# A minibinder on the strands of a DUF3224 protein

The binder covered a surface made mostly of β-strands on a DUF3224 domain-containing protein from Pseudomonadota. Valines, threonines and glycines lay across it, with tyrosines and charged residues around them. The starting design, a helical minibinder of 91 residues, faced it with its second and third helices.

Target sequence: MRKEILCMLLISLGLGNLAPEDANAGETVTYRGVGTFVANRSTLPLANGGAAFQMANDVVATIEPSKSGVLYGDCAGLGYADAEGEYSARTFCTFAETETDGFAIDASMEPGVGGTVKIIGGSGKWAGASGDGTLEAKSADGYGGSYNYEFRITTP

Starting binder: DAVDEFLDILDRVSPSSPGERRILRYAVRFLVKFLKSRDPDERFEDFAEVFRRAFSVFFKKSPDLLDRLIEIVEEMKDDPEAIEELEKRIS

In silico complex, binder last:
Amino acid sequence: MRKEILCMLLISLGLGNLAPEDANAGETVTYRGVGTFVANRSTLPLANGGAAFQMANDVVATIEPSKSGVLYGDCAGLGYADAEGEYSARTFCTFAETETDGFAIDASMEPGVGGTVKIIGGSGKWAGASGDGTLEAKSADGYGGSYNYEFRITTP
Amino acid sequence: DAVDEFLDILDRVSPSSPGERRILRYAVRFLVKFLKSRDPDERFEDFAEVFRRAFSVFFKKSPDLLDRLIEIVEEMKDDPEAIEELEKRIS
Repeated sequence: MRKEILCMLLISLGLGNLAPEDANAGETVTYRGVGTFVANRSTLPLANGGAAFQMANDVVATIEPSKSGVLYGDCAGLGYADAEGEYSARTFCTFAETETDGFAIDASMEPGVGGTVKIIGGSGKWAGASGDGTLEAKSADGYGGSYNYEFRITTP
Repeated sequence: DAVDEFLDILDRVSPSSPGERRILRYAVRFLVKFLKSRDPDERFEDFAEVFRRAFSVFFKKSPDLLDRLIEIVEEMKDDPEAIEELEKRIS
């Protein structure tokens, strides 16, 4: 049901904001907050002694600056742990602040680097958005967690 | 009991739009998923911060009710039967 609702919301809202020529000099806003997530994951043991993971996460996060103050999101991704348990992952998330305003991210977790994010477009006030950011885990495991985030988002 | 009080408090707030009602429903469903997660105690402080922010728009004139709602959620995190009952009543 939630997945169907998200699909319907995206279809009904996205078509109205297909005006790519409304590009002003790029404005970059830095957004910060605390995110919480609940993870659903499937594990595939690998012949090298490691494992691959398919992940689907639900997310709710604070966001500043913002009038509404909250992001609601869903993520899909893949992770890998080697035989020693060293973990890496790539996930794609979509976030909504309102029914019309949202953005998507491409997130990577790599050993020694941590969580990095690329902003890969959006809708409403974030239409055409780009940028980058970071994720810093506060408490996390394979079933859920919390993190601090900082996203620098540029709109055209 | 905790579930009855939780739902009574939610009934006393009045979302101002259909969009706010959808957000409230989503936030309550996320709450249930969080409470059913593996280690809610370890993450409760961060969850409570996010939960308080998500619900604050509905409790602008009654911040004491939001404080009480958070207290009830903290009580429910240690009560699996209450969590299951809440899940059934919001489905």

All structures and outcomes here were computed, and none was measured in an experiment. Each step edited the parent sequence, meaning the best design up to that point, and was compared with it.

## The central strands

Step 1 made F30E and D46S, and the binder was predicted to bind far worse. Phe30, on helix 2, had covered the target's Thr36 to Val38 and Asp58 to Val60. Asp46, on helix 3, had formed a salt bridge with target Lys138 and a hydrogen bond with Ser146. No reliable pose emerged. A carboxylate near Asp58 and the loss of the salt bridge were both plausible causes.

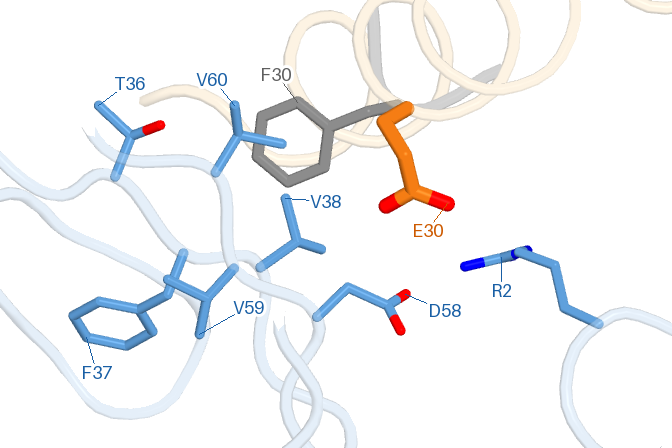
F30E, overlaid on the earlier pose near target Thr36, Asp58 and Val60, with the old side chain gray, the new one orange and target residues blue. In every panel, a dashed line is a polar contact in that particular model; the text counts only contacts that most of the models share.

Step 2 tried A27M and F30N, and predicted binding went down. Binder Ala27 had only grazed target Tyr72. The variant could not be placed with confidence, so whether the bulkier methionine or the smaller, polar asparagine mattered more remained open.

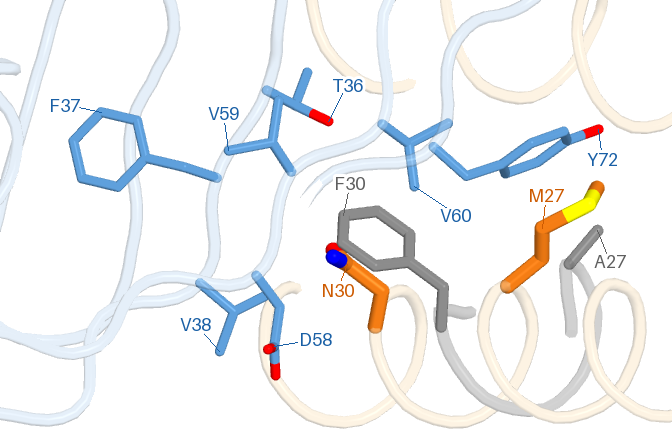
F30N and A27M, with target Thr36, Asp58, Val60 and Tyr72.

In step 3, the F30H and R53K form was predicted to perform on a par with the parent sequence. His30 stayed against target Phe37, Val59 and Val60 and added a hydrogen bond to Thr36. Lys53, on helix 3, preserved the arginine's salt bridge to target Glu64. Both edits seemed to conserve the useful chemistry, but the parent sequence was retained.

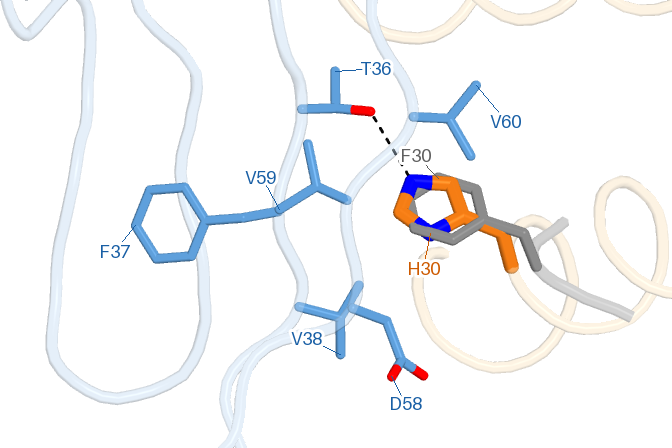
F30H among target Thr36, Phe37, Val59 and Val60.

## The flanks of the site

The step 4 variant, I23F with R43E, bound better in the prediction. On helix 2, Ile23 had touched only target Tyr72, whereas Phe23 also reached Ala96, Thr98 and Glu99. On helix 3, Glu43 gave up the arginine's salt bridge to target Asp141 and its hydrogen bond to the Gly144 backbone. The ring's wider coverage may have outweighed that loss. Both edits were carried forward.

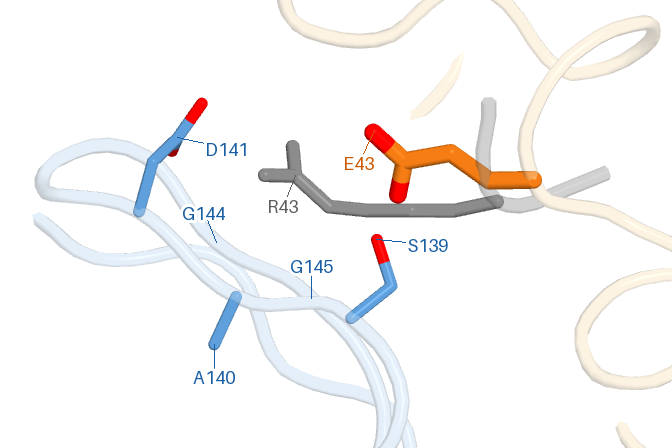
R43E beside target Ser139, Asp141 and Gly144.

With D46W and R53T in step 5, predicted affinity fell sharply. Trp46 still lay against target Val34, Lys138 and Ser146, and Thr53 against Thr62 and Val70. However, the salt bridges to Lys138 and Glu64 and the hydrogen bond to Ser146 disappeared, suggesting that contact alone could not replace charge pairing.

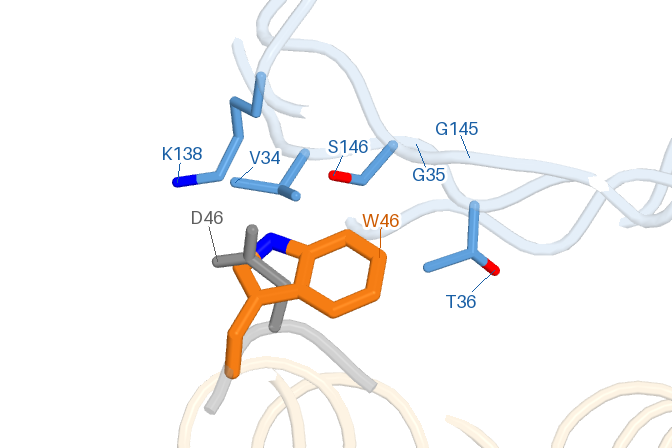
D46W near target Val34, Lys138 and Ser146.

Given F23W, A27S, F30M and F34Y in step 6, the binder was expected to bind far worse. These helix 2 positions had faced target Tyr72, the central strands and Val38. With no trustworthy pose, the loss could not be traced to any one edit.

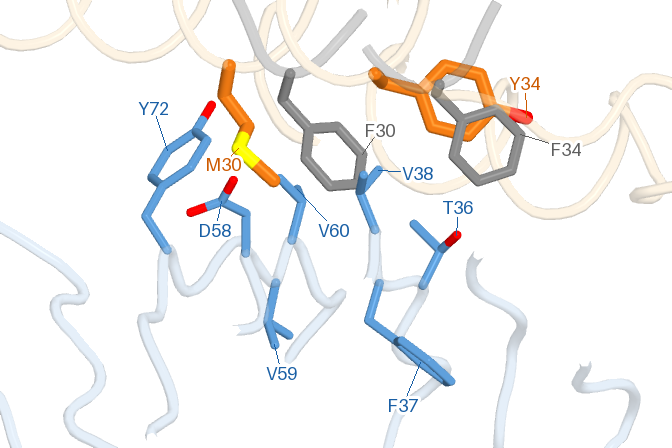
F30M and F34Y, with target Thr36, Val38 and Val60.

Step 7 made Y26F, F30H, E43H and F58Y, and the binder was predicted to bind better. Phe26 lost the tyrosine's hydrogen bonds to target Gly73 and Asp74 but lay against Asp58, Val60, Tyr72 and Asp74. His30 again hydrogen-bonded to target Thr36. His43 bonded to target Ser139 and the Gly144 backbone, where glutamate had hardly made contact, while binder Tyr58 had no stable partner. The histidines' mix of flat surface and polar atoms probably suited these strands. All four edits were kept, with no single one isolated as the cause.

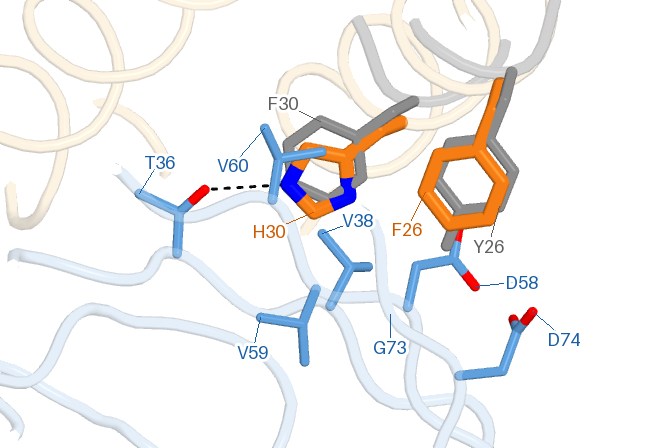
F30H and Y26F, with target Thr36, Asp58, Val60 and Asp74.

Step 8 tried F23H, K33E, F47H and A54V, and predicted binding dropped steeply. His23 no longer reached target Ala96. On helix 2, Glu33 broke the lysine's salt bridge with target Asp58 and put a like charge in its place. On helix 3, His47 moved from target Thr36 to Gly145, and Val54 from Val70 to Val60 and Ala61. The charge reversal was one likely contributor.

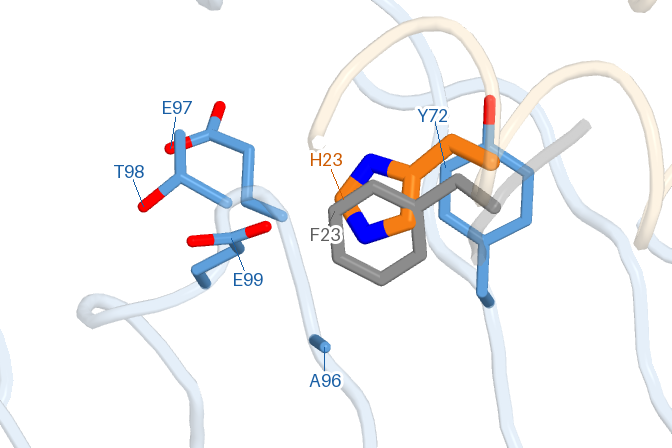
F23H beside target Tyr72, Ala96 and Thr98.

## The loop facing target Tyr143

In step 9, the L31T and S37L form was predicted to outperform the parent sequence. Binder position 31 had no steady contact before or after. In the loop between helices 2 and 3, Leu37 reached target Tyr143 and Gly144, which serine had not, although binder Arg38 lost its hold on Tyr143. Nonpolar contact with that ring offered a reasonable explanation. Both edits were adopted.

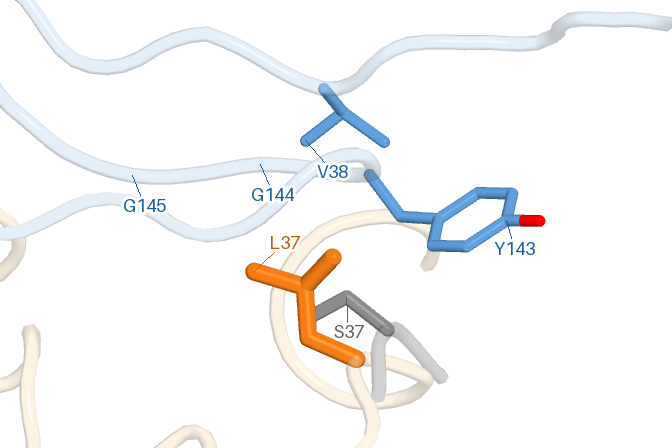
S37L next to target Tyr143 and Gly144.

The step 10 variant, with V3A, R38P and A48R, also bound better in the model. Pro38 restored contact with target Tyr143; proline sits well against aromatic rings and may have stiffened the loop. Binder positions 3, on helix 1, and 48, on helix 3, made no lasting target contact, so their share was unknown. All three edits were carried forward.

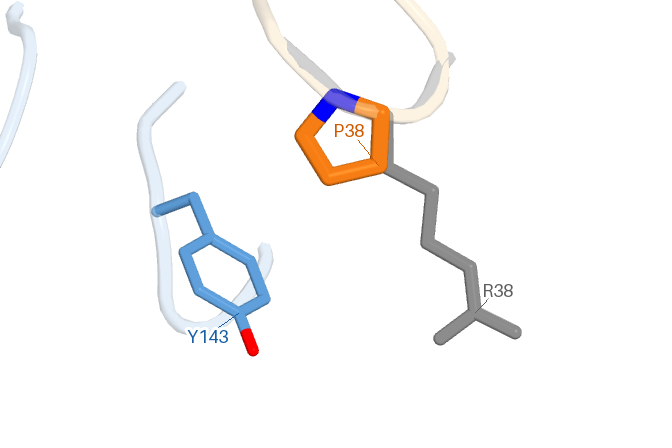
R38P beside target Tyr143.

## Charged partners and neighboring side chains

With K33Y, D46M and R53N in step 11, computed affinity fell a long way. Tyr33 found hydrogen bonds to target Asp141 and Gly144, but the binder's salt bridges to Asp58, Lys138 and Glu64 were all gone. The pose shifted, and binder Phe23 left target Ala96 and Thr98. The charge pairs may have held the helices in position.

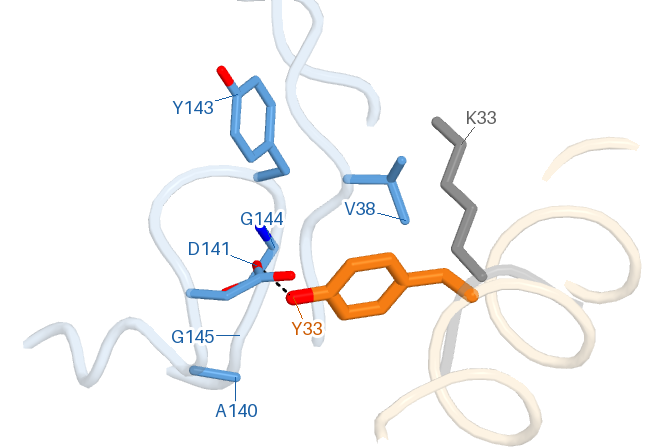
K33Y near target Asp141, Tyr143 and Gly144, with the old binder overlaid on the new pose.

Given D46N and A54D in step 12, the binder was expected to bind far worse. It docked differently: Asn46 hydrogen-bonded to target Asp141, while Asp54 left Val70 and took over the former partners of Asp46, namely Val34, Lys138 and Ser146. This suggested that the Lys138 site drew in a carboxylate even at the cost of the original pose.

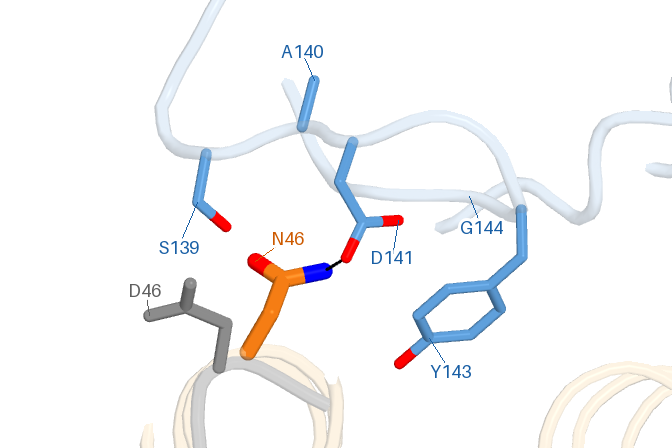
D46N near target Ser139 and Asp141, with the old binder overlaid on the new pose.

Step 13 made F26Y and A54V, and the binder was predicted to bind worse. Tyr26 hydrogen-bonded to target Asp74 but lost contact with Asp58 and Val60. Val54 added contact with target Val60, while binder Arg53 came away from Val70. Either the hydroxyl or the extra bulk could have disturbed the fit.

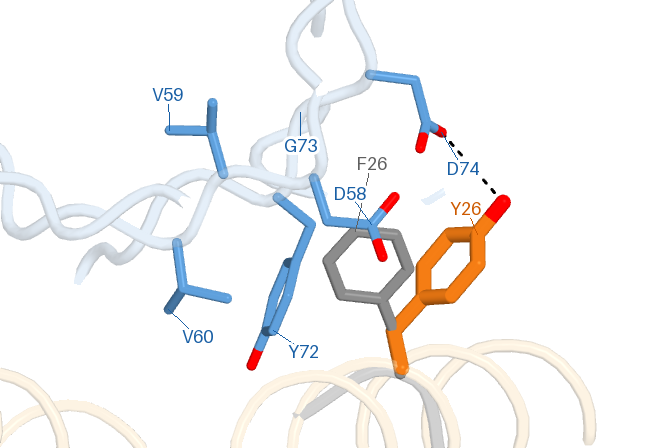
F26Y among target Asp58, Val60, Tyr72 and Asp74.

Step 14 tried K33T, E42P and F47L, and predicted binding went far down. Thr33 still touched target Val38 but could not form the salt bridge with Asp58, and Leu47 only brushed Thr36. Binder Leu37 and Pro38 both lost target Tyr143, perhaps because proline at 42 altered the start of helix 3.

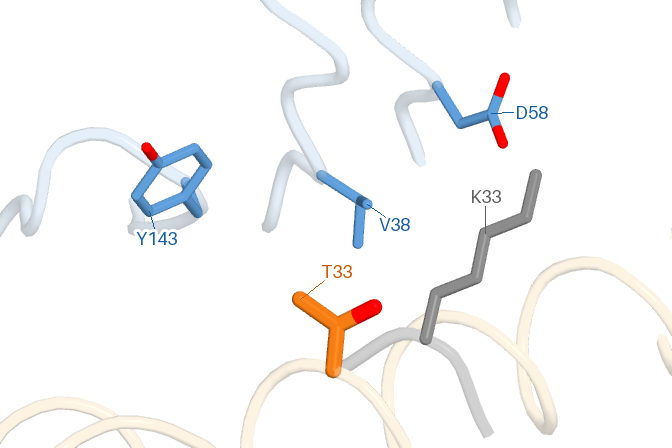
K33T with target Val38, Asp58 and Tyr143.

In step 15, the F26L and K33M form was predicted to perform worse than the parent sequence. Of the ring's former partners, Leu26 kept only target Val60. Met33 lost the salt bridge to target Asp58, though binder Arg29 formed one instead. That replacement pointed tentatively to the missing ring as the greater cost.

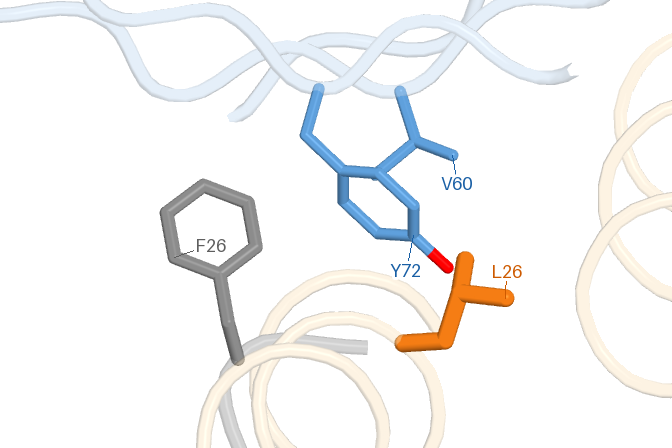
F26L near target Val60 and Tyr72, with the old binder overlaid on the new pose.

## Helices 2 and 3 across the strands

The step 16 variant, with H30A, H43Y, E49I and R53N, bound far worse in the prediction. Ala30 was too short to keep the hydrogen bonds to target Thr36 and Asp58. Tyr43 lost the histidine's bond to Ser139, and Asn53 lost the salt bridge to Glu64. Binder position 49 remained marginal. These polar losses probably added up.

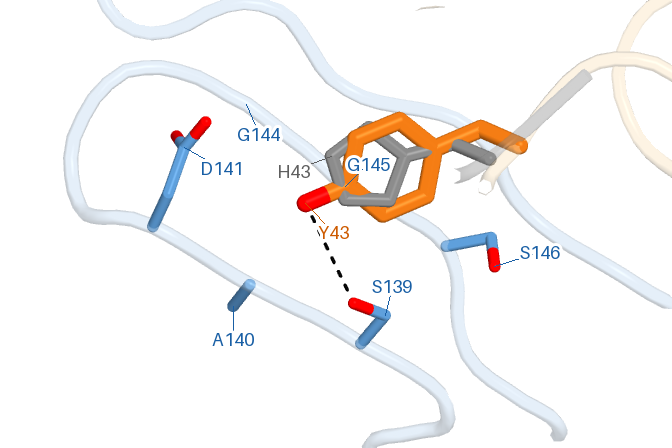
H43Y beside target Ser139, Gly144 and Gly145.

With F23T, F26P, H30M and E42N in step 17, expected affinity fell heavily. Thr23 had no steady contact, Pro26 kept only target Tyr72, and Met30 lay on the strands without hydrogen bonds. A new backbone bond from Asn42 to target Ser139 evidently did not make up for removing the aromatic rings and putting proline inside helix 2.

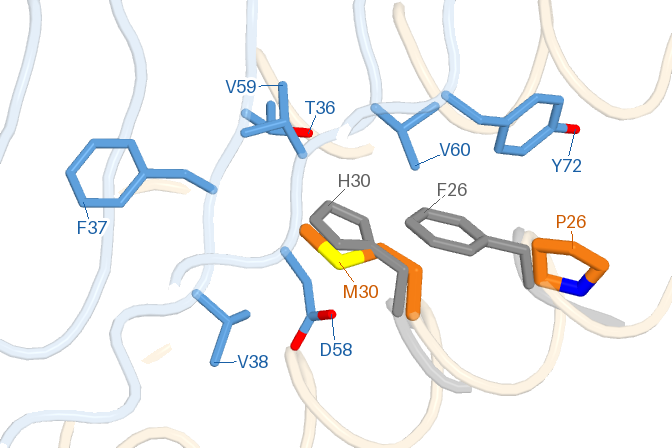
H30M and F26P, with target Thr36, Asp58, Val60 and Tyr72.

Given H30Y and E49R in step 18, the binder was expected to bind far worse. Tyr30 made extensive contact and hydrogen-bonded to target Thr36 and Phe37, but binder Phe23 lost Ala96 and Thr98, and Phe26 lost Asp58. Arg49 brought a positive charge close to target Lys138. Repulsion, or displacement of helix 2 by the larger ring, could have been responsible.

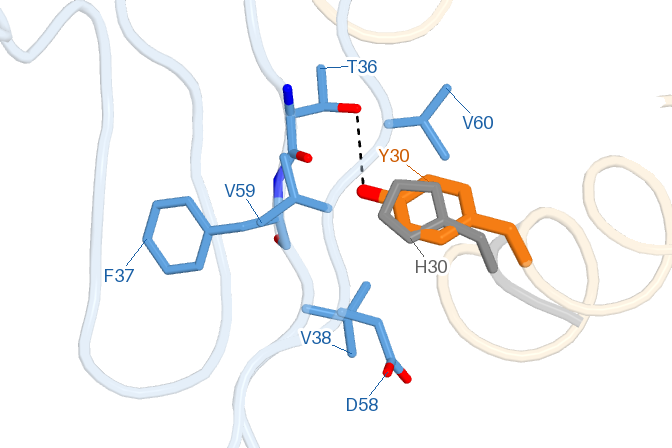
H30Y against target Thr36, Phe37, Asp58 and Val60.

## What the predictions favored

The best design came from step 10. It had a confidently modelled interface and was predicted to bind far better than the start.

Final binder: DAADEFLDILDRVSPSSPGERRFLRFAVRHTVKFLKLPDPDEHFEDFREVFRRAFSVYFKKSPDLLDRLIEIVEEMKDDPEAIEELEKRIS

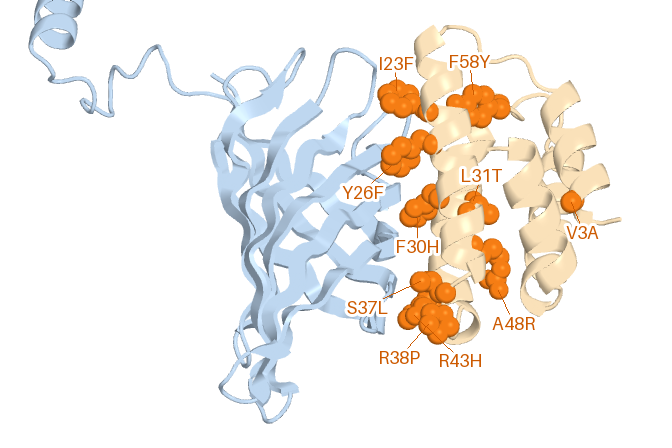
The final complex, with the target pale blue, the binder pale orange and side chains that differ from the start as orange spheres.

Most edits were tested in groups, so these preferences were inferences. On helix 2, the predictions favored phenylalanine at 23 and 26, around target Tyr72 and Val60, and histidine or phenylalanine at 30 over the central strands. In the binder's loop they favored nonpolar Leu37 and Pro38 against target Tyr143. On helix 3, His43 bonded to target Ser139, while Phe47, Val50 and a small Ala54 covered Thr36, Val34 and Val70, respectively.

The favored charges were Lys33 for target Asp58, Asp46 for Lys138, and arginine or lysine at 53 for Glu64; binder Arg22, never edited, paired with target Glu99. The predictions argued against breaking the tested pairs, placing like charges near Asp58 or Lys138, putting proline in the contacting helices, or trading the rings at 23, 26 and 30 for non-aromatic side chains.